The starting design was a 118-residue nanobody modelled against a bacterial MarR family transcriptional regulator, where it sat across a loop and the neighbouring, largely acidic helical surface.

Target sequence: MAVKIARIYDAKEEKGVRVLTDRVWPRGVSKEDANLDHWLKEVAPTSDLRKWFNHDPQLFGAFKEKYEKELRENDDQKEAFEELKQIVKESKQDVLLLFAAKDTEHNQAVILKDLLDNQ

Starting nanobody: EVQLVESGGGLVQPGRSLTLSCAASGFTISDKDMGWYRQAPGKQRELVAAIIFGGAYYADSVKGRFTISRDNAKNSIYLQMNSLRPEDTALYYCARIINPFTLRVYVWGQGTQVTVSS

Folding the sequences together gives this model.
Amino acid sequence: MAVKIARIYDAKEEKGVRVLTDRVWPRGVSKEDANLDHWLKEVAPTSDLRKWFNHDPQLFGAFKEKYEKELRENDDQKEAFEELKQIVKESKQDVLLLFAAKDTEHNQAVILKDLLDNQ
Amino acid sequence: EVQLVESGGGLVQPGRSLTLSCAASGFTISDKDMGWYRQAPGKQRELVAAIIFGGAYYADSVKGRFTISRDNAKNSIYLQMNSLRPEDTALYYCARIINPFTLRVYVWGQGTQVTVSS
Repeated sequence: MAVKIARIYDAKEEKGVRVLTDRVWPRGVSKEDANLDHWLKEVAPTSDLRKWFNHDPQLFGAFKEKYEKELRENDDQKEAFEELKQIVKESKQDVLLLFAAKDTEHNQAVILKDLLDNQ
Repeated sequence: EVQLVESGGGLVQPGRSLTLSCAASGFTISDKDMGWYRQAPGKQRELVAAIIFGGAYYADSVKGRFTISRDNAKNSIYLQMNSLRPEDTALYYCARIINPFTLRVYVWGQGTQVTVSS
């Protein structure tokens, strides 16, 4: 079983346990088309952190550090991350972490995959 | 500490109305998936109403009679129960839902008893 990441707009045919990791529902995606198994919106960065990051690749290192701190210290995100770990642990299929951001290399799903691979 | 505290339960006659309240502490409810569940004697706990996907959803047995609502200023959700029937007798639980697809609950309240006597 592997943890994979994919942009939700590009992942219609990707198989596995499909988990949306954005706080806000992606624009232009119906519930039926998303075909999600889980939506863990509380695992996402806080709105303040997302706004501060604003998809700036130059801030990604600092964003990662701040986001990992949120996941350890903020009760809502900590509980959602524990739920995500349990989904991965119990899955018999690959787990697909979905995100909406255009930048496929600098987003929260990259960080979540890294944390899950190194647990 | 994250807590949900229900209130407003009691003994009512069939056909009457009752409003349940659930006050949240330790988190802000404004963008959270929330729900009301109930458990009648000898039965499994069942969803009654939920605020998920930005809308209100209801069990068929209560649709048209019950209304779930949210008051962000009071950090509370409510369940307005109209036209109560004896079969609505149950322990009613407020819940925070972590996953709106599975309706998995991550925080339960202690419950408030509603008894509808015929």

With each chain numbered sequentially, CDR3 residues Asn99, Pro100 and Phe101 covered the target loop from Leu36 to Leu40. Binder Arg96, Ile98, Arg104 and Tyr106 faced the helical patch formed by target Glu42, Asp76, Glu79, Ala80 and Glu83. In CDR1, Lys32 and Asp33 paired with target Glu42 and Lys41, respectively, while Phe53 of CDR2 rested against target Lys31 and Trp39. All structures and binding outcomes described here were computed, with no affinity measurements behind them.

## Variant 1: D31S/D33E/I98L/R104G

Comparing D31S/D33E/I98L/R104G with the starting design, the predicted advantage lay heavily with the latter. The original residues had engaged target Lys41 (Asp31 and Asp33), Glu42 and Ala80 (Ile98), and Glu83 (Arg104). The variant could not be placed reliably on the target, and no single mutation could be blamed.

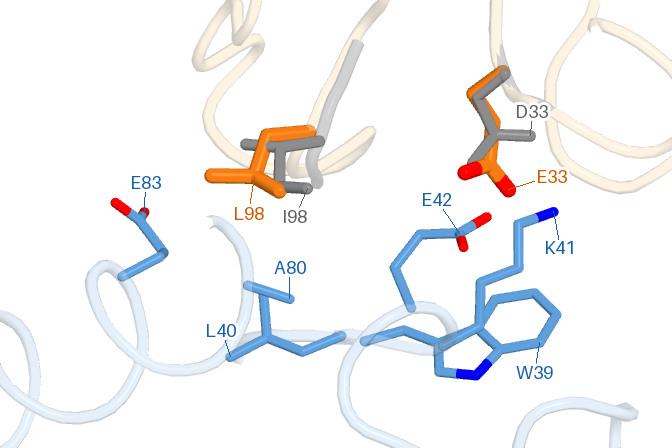
I98L and D33E laid onto the starting pose, with old side chains in gray, new ones in orange and target residues, including Lys41, Glu42 and Glu83, in blue. Each close-up shows one of several predicted models, with close polar atoms joined by dashes; the discussion ignores those that don't recur across predictions.

## Variant 2: D33H

Introducing D33H sharply lowered the predicted affinity. Binder Asp33 had formed a salt bridge with target Lys41, which a largely neutral histidine cannot reproduce. Loss of that charge pair was a plausible cause, although the model gave no dependable pose to inspect.

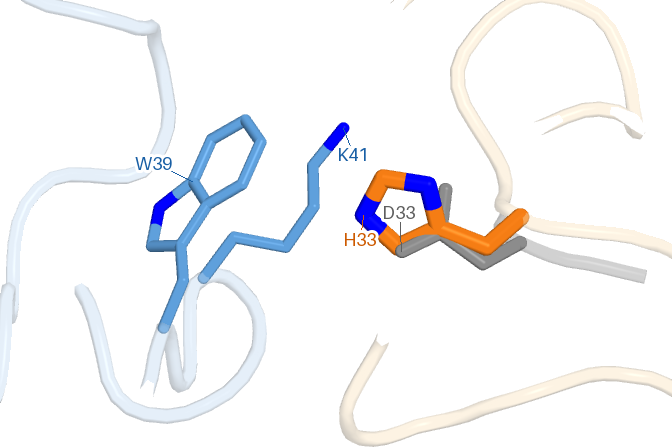
D33H beside target Trp39 and Lys41.

## Variant 3: I98L

Once I98L was introduced, the nanobody became a tighter binder in the prediction. Isoleucine had contacted target Glu42 and Ala80, whereas leucine lay against Ala80 and Glu83. Branching farther from the backbone may have suited this helix better, even though binder Asp31 lost its backbone hydrogen bond to target Lys41. This variant became the parent sequence.

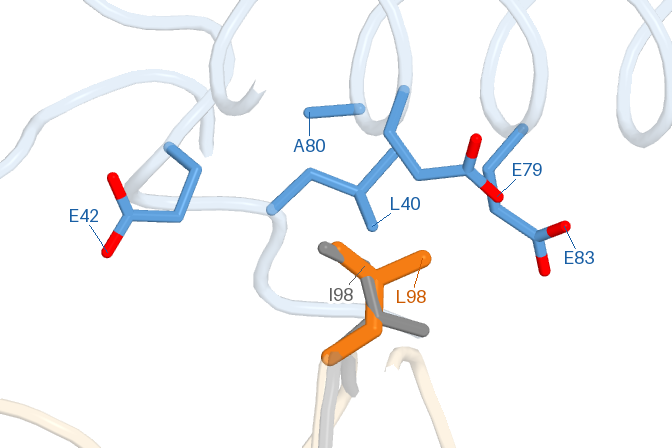
I98L among target Glu42, Ala80 and Glu83.

## Variant 4: Y106R

The predicted consequence of Y106R was weakened binding. Tyrosine had lain against target Asp76 and Glu79, hydrogen-bonding to the former, and arginine formed salt bridges with both. These apparently favorable contacts did not explain the decline, and the parent sequence was retained.

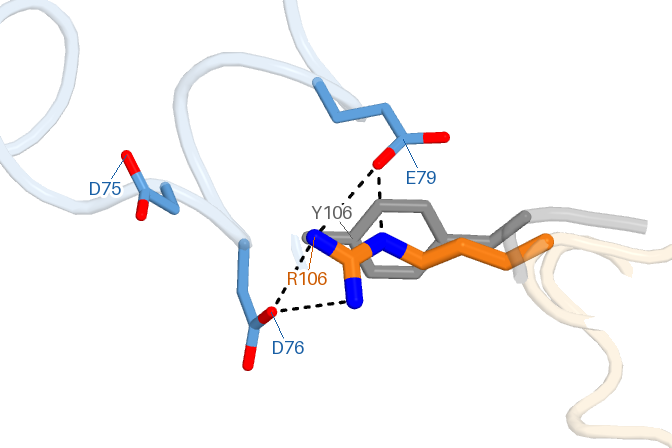
Y106R facing target Asp75, Asp76 and Glu79.

## Variant 5: I52L/A56P/L98Q/F101I

Set against the parent sequence, I52L/A56P/L98Q/F101I had the advantage in modelled binding. Binder positions 52 and 56 made no persistent target contact before or after. Gln98 only grazed the helix that leucine had leaned on, while the smaller Ile101 still covered target Leu36 to Trp39 but no longer reached Trp25.

Elsewhere, binder Phe53 shifted from target Lys31 to Trp25, Asn99 gained a hydrogen bond to target Glu83, Lys32 formed a salt bridge with target Glu42, and Tyr106 stopped packing against target Asp76. The benefit could not be assigned to one mutation, and all four were carried forward.

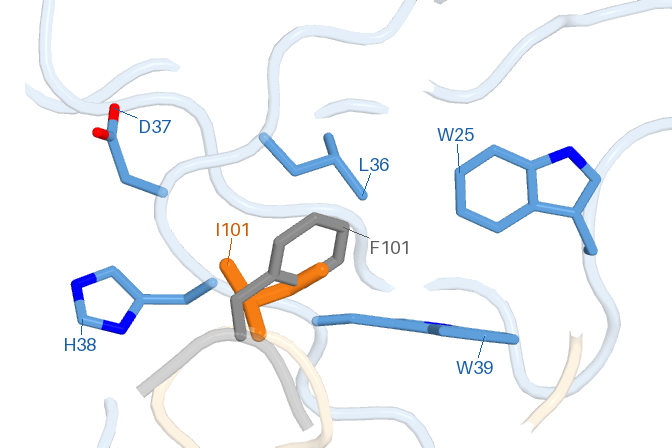
F101I with target Trp25 and the stretch from Leu36 to Trp39.

## Variant 6: Q98H/N99E/R104L/Y106I

Introducing Q98H/N99E/R104L/Y106I greatly reduced the computed affinity. His98 settled against target Ala80 and Glu83, but Leu104 and Ile106 scarcely reached Glu83 and Glu79, their predecessors' target partners. Glu99 kept the hydrogen bond to target His38 while losing those to Glu83 and the Trp39 backbone. Adding an acid and removing a base probably suited this acidic surface poorly, although the effects were not separated.

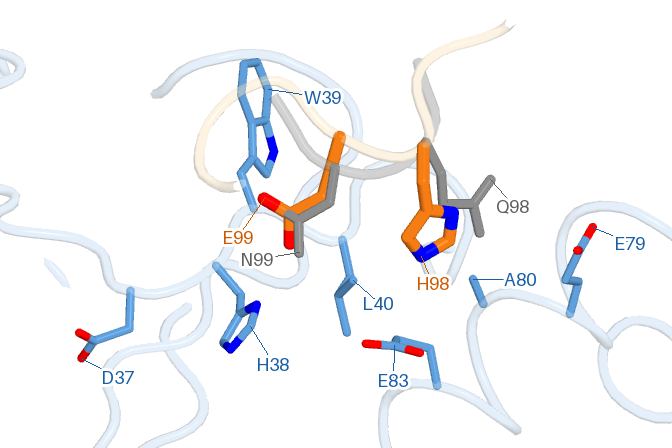
N99E and Q98H near target His38, Trp39, Ala80 and Glu83.

## Variant 7: Y106R

With Y106R introduced into the current parent sequence, the nanobody was predicted to bind more tightly. Arginine preserved the packing against target Glu79 and added a salt bridge to Asp76. Binder Gln98 gained a hydrogen bond to target Glu83 and Phe53 regained target Lys31, while Lys32 lost its pairing with target Glu42.

Unlike in variant 4, the outgoing tyrosine no longer engaged target Asp76, so replacing it may have cost less. The mutation joined the parent sequence.

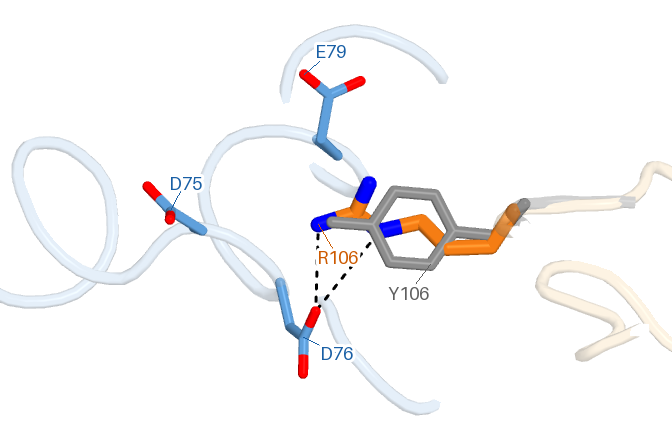
Y106R alongside target Asp75, Asp76 and Glu79.

## Variant 8: I29V

The computed consequence of I29V was essentially preserved binding. Neither side chain touched the target consistently, which probably made the shortening harmless, although binder Phe53 lost contact with target Lys31. The mutation was not adopted.

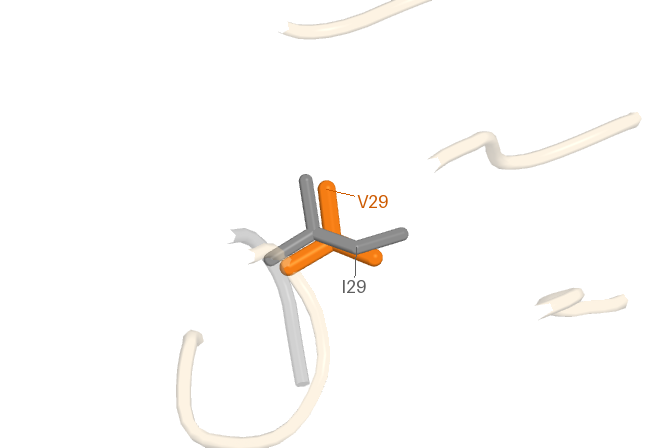
I29V, with no target residue close enough to be drawn.

## Variant 9: R96H

Between R96H and the parent sequence, predicted binding favored the parent. Arg96 had formed salt bridges with target Glu42 and Asp76, whereas histidine offered only a hydrogen bond to Glu42. Binder Lys32 picked up target Asp76 and Gln98 met target Glu79, but these apparently did not make up for arginine's reach and charge.

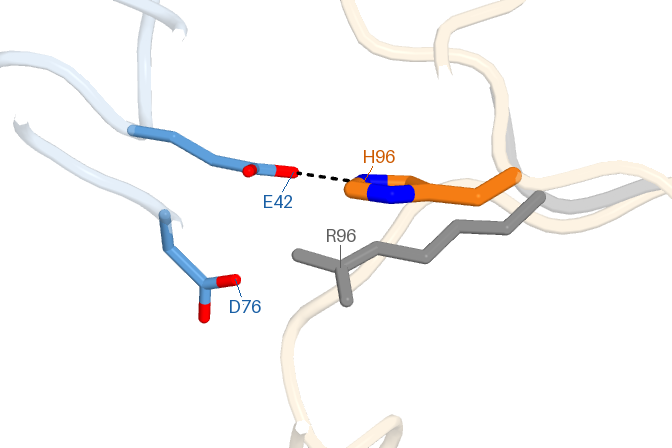
R96H with target Glu42 and Asp76.

## Variant 10: N99S

Introducing N99S caused a large fall in expected affinity. Asn99 had hydrogen-bonded to target His38, Glu83 and the backbone of Trp39. Serine was probably too short to span these partners, and no trustworthy binding orientation emerged.

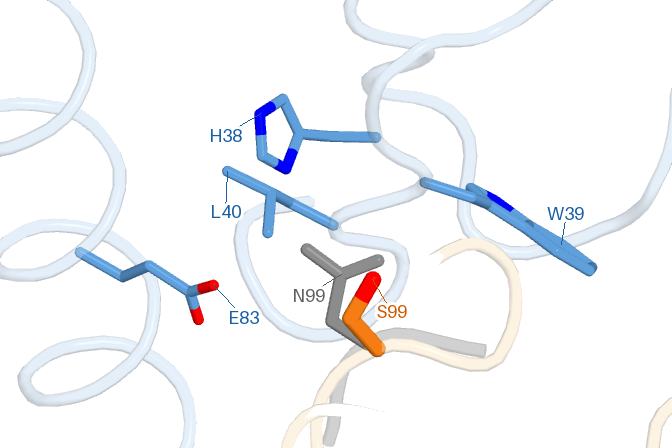
N99S near target His38, Trp39 and Glu83.

## Variant 11: F53H/N99R/I101T/T102D

With F53H/N99R/I101T/T102D, the nanobody became a far weaker binder in the model. The mutations replaced the hydrogen-bonding amide of Asn99, made the Phe53 and Ile101 sites around target Trp39 more polar, and put an acid where Thr102 had skimmed target Asp37, His38 and Glu83. Any of these could have contributed, and the geometry of the complex remained uncertain.

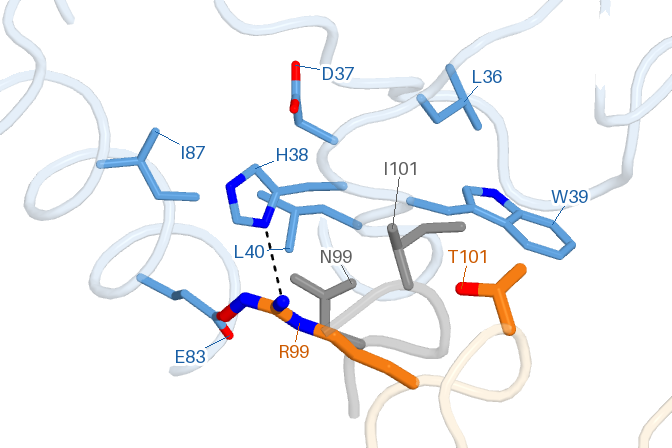
N99R and I101T beside target Leu36 to Leu40 and Glu83.

## Variant 12: D33E

D33E left predicted binding about where it had been. Glutamate maintained the salt bridge to target Lys41 and also packed against it, while binder Asp31 recovered its backbone hydrogen bond to that lysine. Together with D33H, this suggested that charge mattered more than length here. The parent sequence kept aspartate.

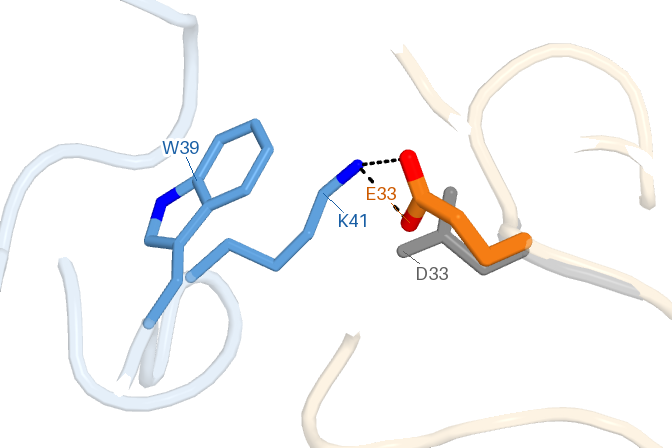
D33E beside target Trp39 and Lys41.

## Variant 13: R106H

R106H lost to the parent sequence in computed binding. Histidine still lay against target Glu79 but gave up the salt bridge to Asp76, a loss that renewed pairing between binder Lys32 and target Glu42 seemingly could not offset.

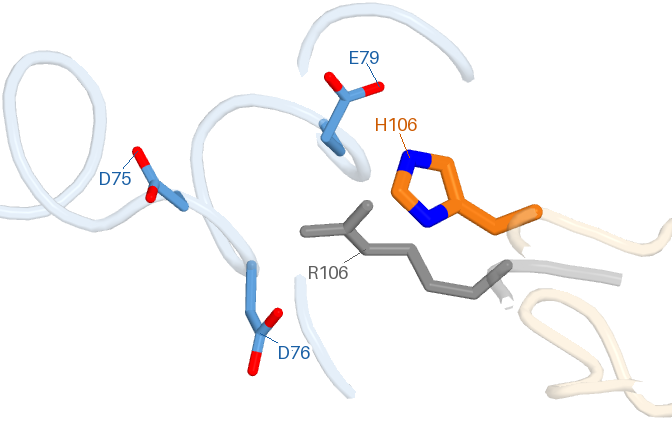
R106H facing target Asp75, Asp76 and Glu79.

## Variant 14: F53D

Introducing F53D kept the predicted affinity roughly unchanged. The aromatic ring had contacted target Trp25, Lys31 and Trp39; aspartate retained only Trp39 but formed a salt bridge with target Lys41. The new charge pair may have compensated for the lost packing. Phe53 remained in the parent sequence.

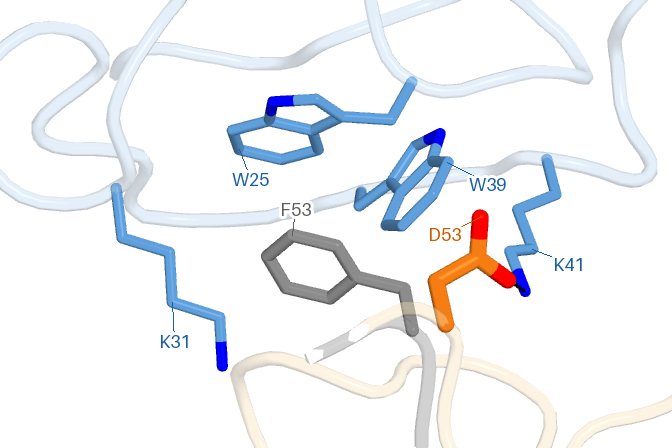
F53D among target Trp25, Lys31, Trp39 and Lys41.

## Variant 15: N99Q

Once N99Q was introduced, the nanobody was expected to be a weaker binder. Glutamine preserved the hydrogen bonds of asparagine and added packing against target Trp39 and Leu40. Binder Lys32 and Arg106 gained salt bridges to target Asp76 and Glu42, respectively, while Arg104 lost its packing against target Glu83. The contacts gave no clear explanation, though the longer side chain may have strained the loop.

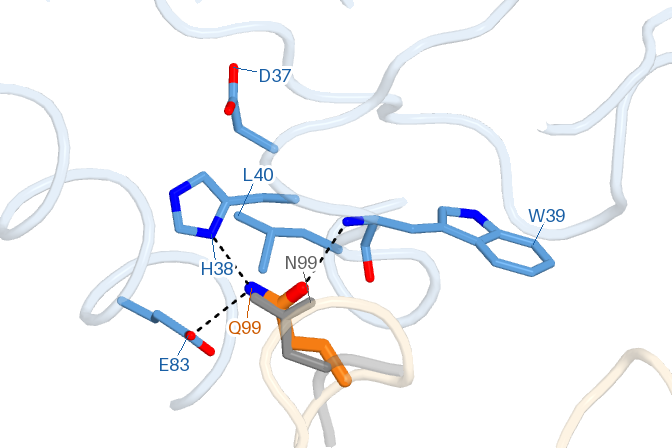
N99Q near target His38, Trp39, Leu40 and Glu83.

## Variant 16: K32P/F53W/Q98N/N99D

The modelled consequence of K32P/F53W/Q98N/N99D was weakened binding. Binder position 32 remained peripheral, and Trp53 contacted target Trp25 and Trp39 but not Lys31. Asp99 still bonded to target His38 and the Trp39 backbone, yet both it and Asn98 lacked their predecessors' hydrogen bonds to target Glu83. These losses may jointly have outweighed new salt bridges from binder Arg106 to target Glu42 and Glu79.

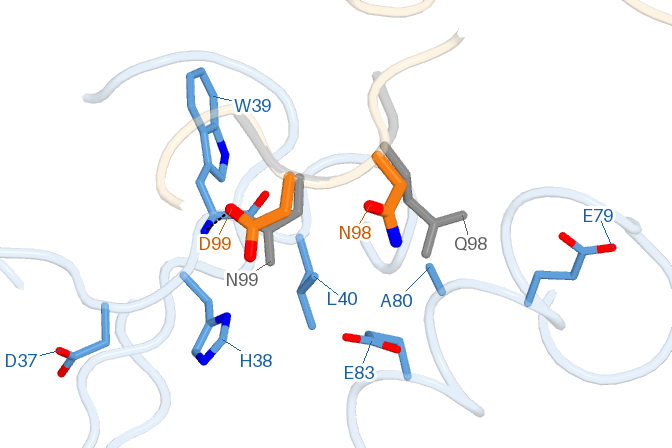
N99D and Q98N near target His38, Trp39 and Glu83.

## The resulting design

Variant 7 was the best design overall. It carried I52L/A56P/I98Q/F101I/Y106R relative to the start and was predicted to bind far better, with a confidently modelled interface.

Final nanobody: EVQLVESGGGLVQPGRSLTLSCAASGFTISDKDMGWYRQAPGKQRELVAAILFGGPYYADSVKGRFTISRDNAKNSIYLQMNSLRPEDTALYYCARIQNPITLRVRVWGQGTQVTVSS

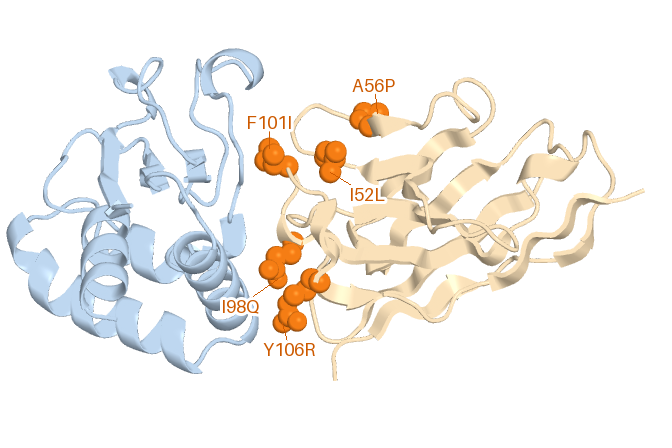
The whole final complex, with the target in pale blue, the binder in pale orange and side chains that differ from the start as orange spheres.

The predictions favored a binder that joined the target's loop to its acidic helical patch. Binder Asn99 linked the two, its short, neutral amide bonding to target His38, Trp39 and Glu83. Long, positive side chains were preferred at binder positions 96 and 106, facing target Glu42, Asp76 and Glu79, although Arg106 helped only after other residues had changed. Target Lys41 called for either aspartate or glutamate at binder position 33.

Binder Pro100 and Ile101 supplied nonpolar packing around target Trp39, and Gln98 and Arg104 met target Glu83, but none was tested alone. Binder position 53 accepted either an aromatic ring or an acid paired with target Lys41. The predictions argued against shortening or lengthening Asn99, against histidine at binder positions 33, 96 and 106, and against assuming that additional salt bridges would always help.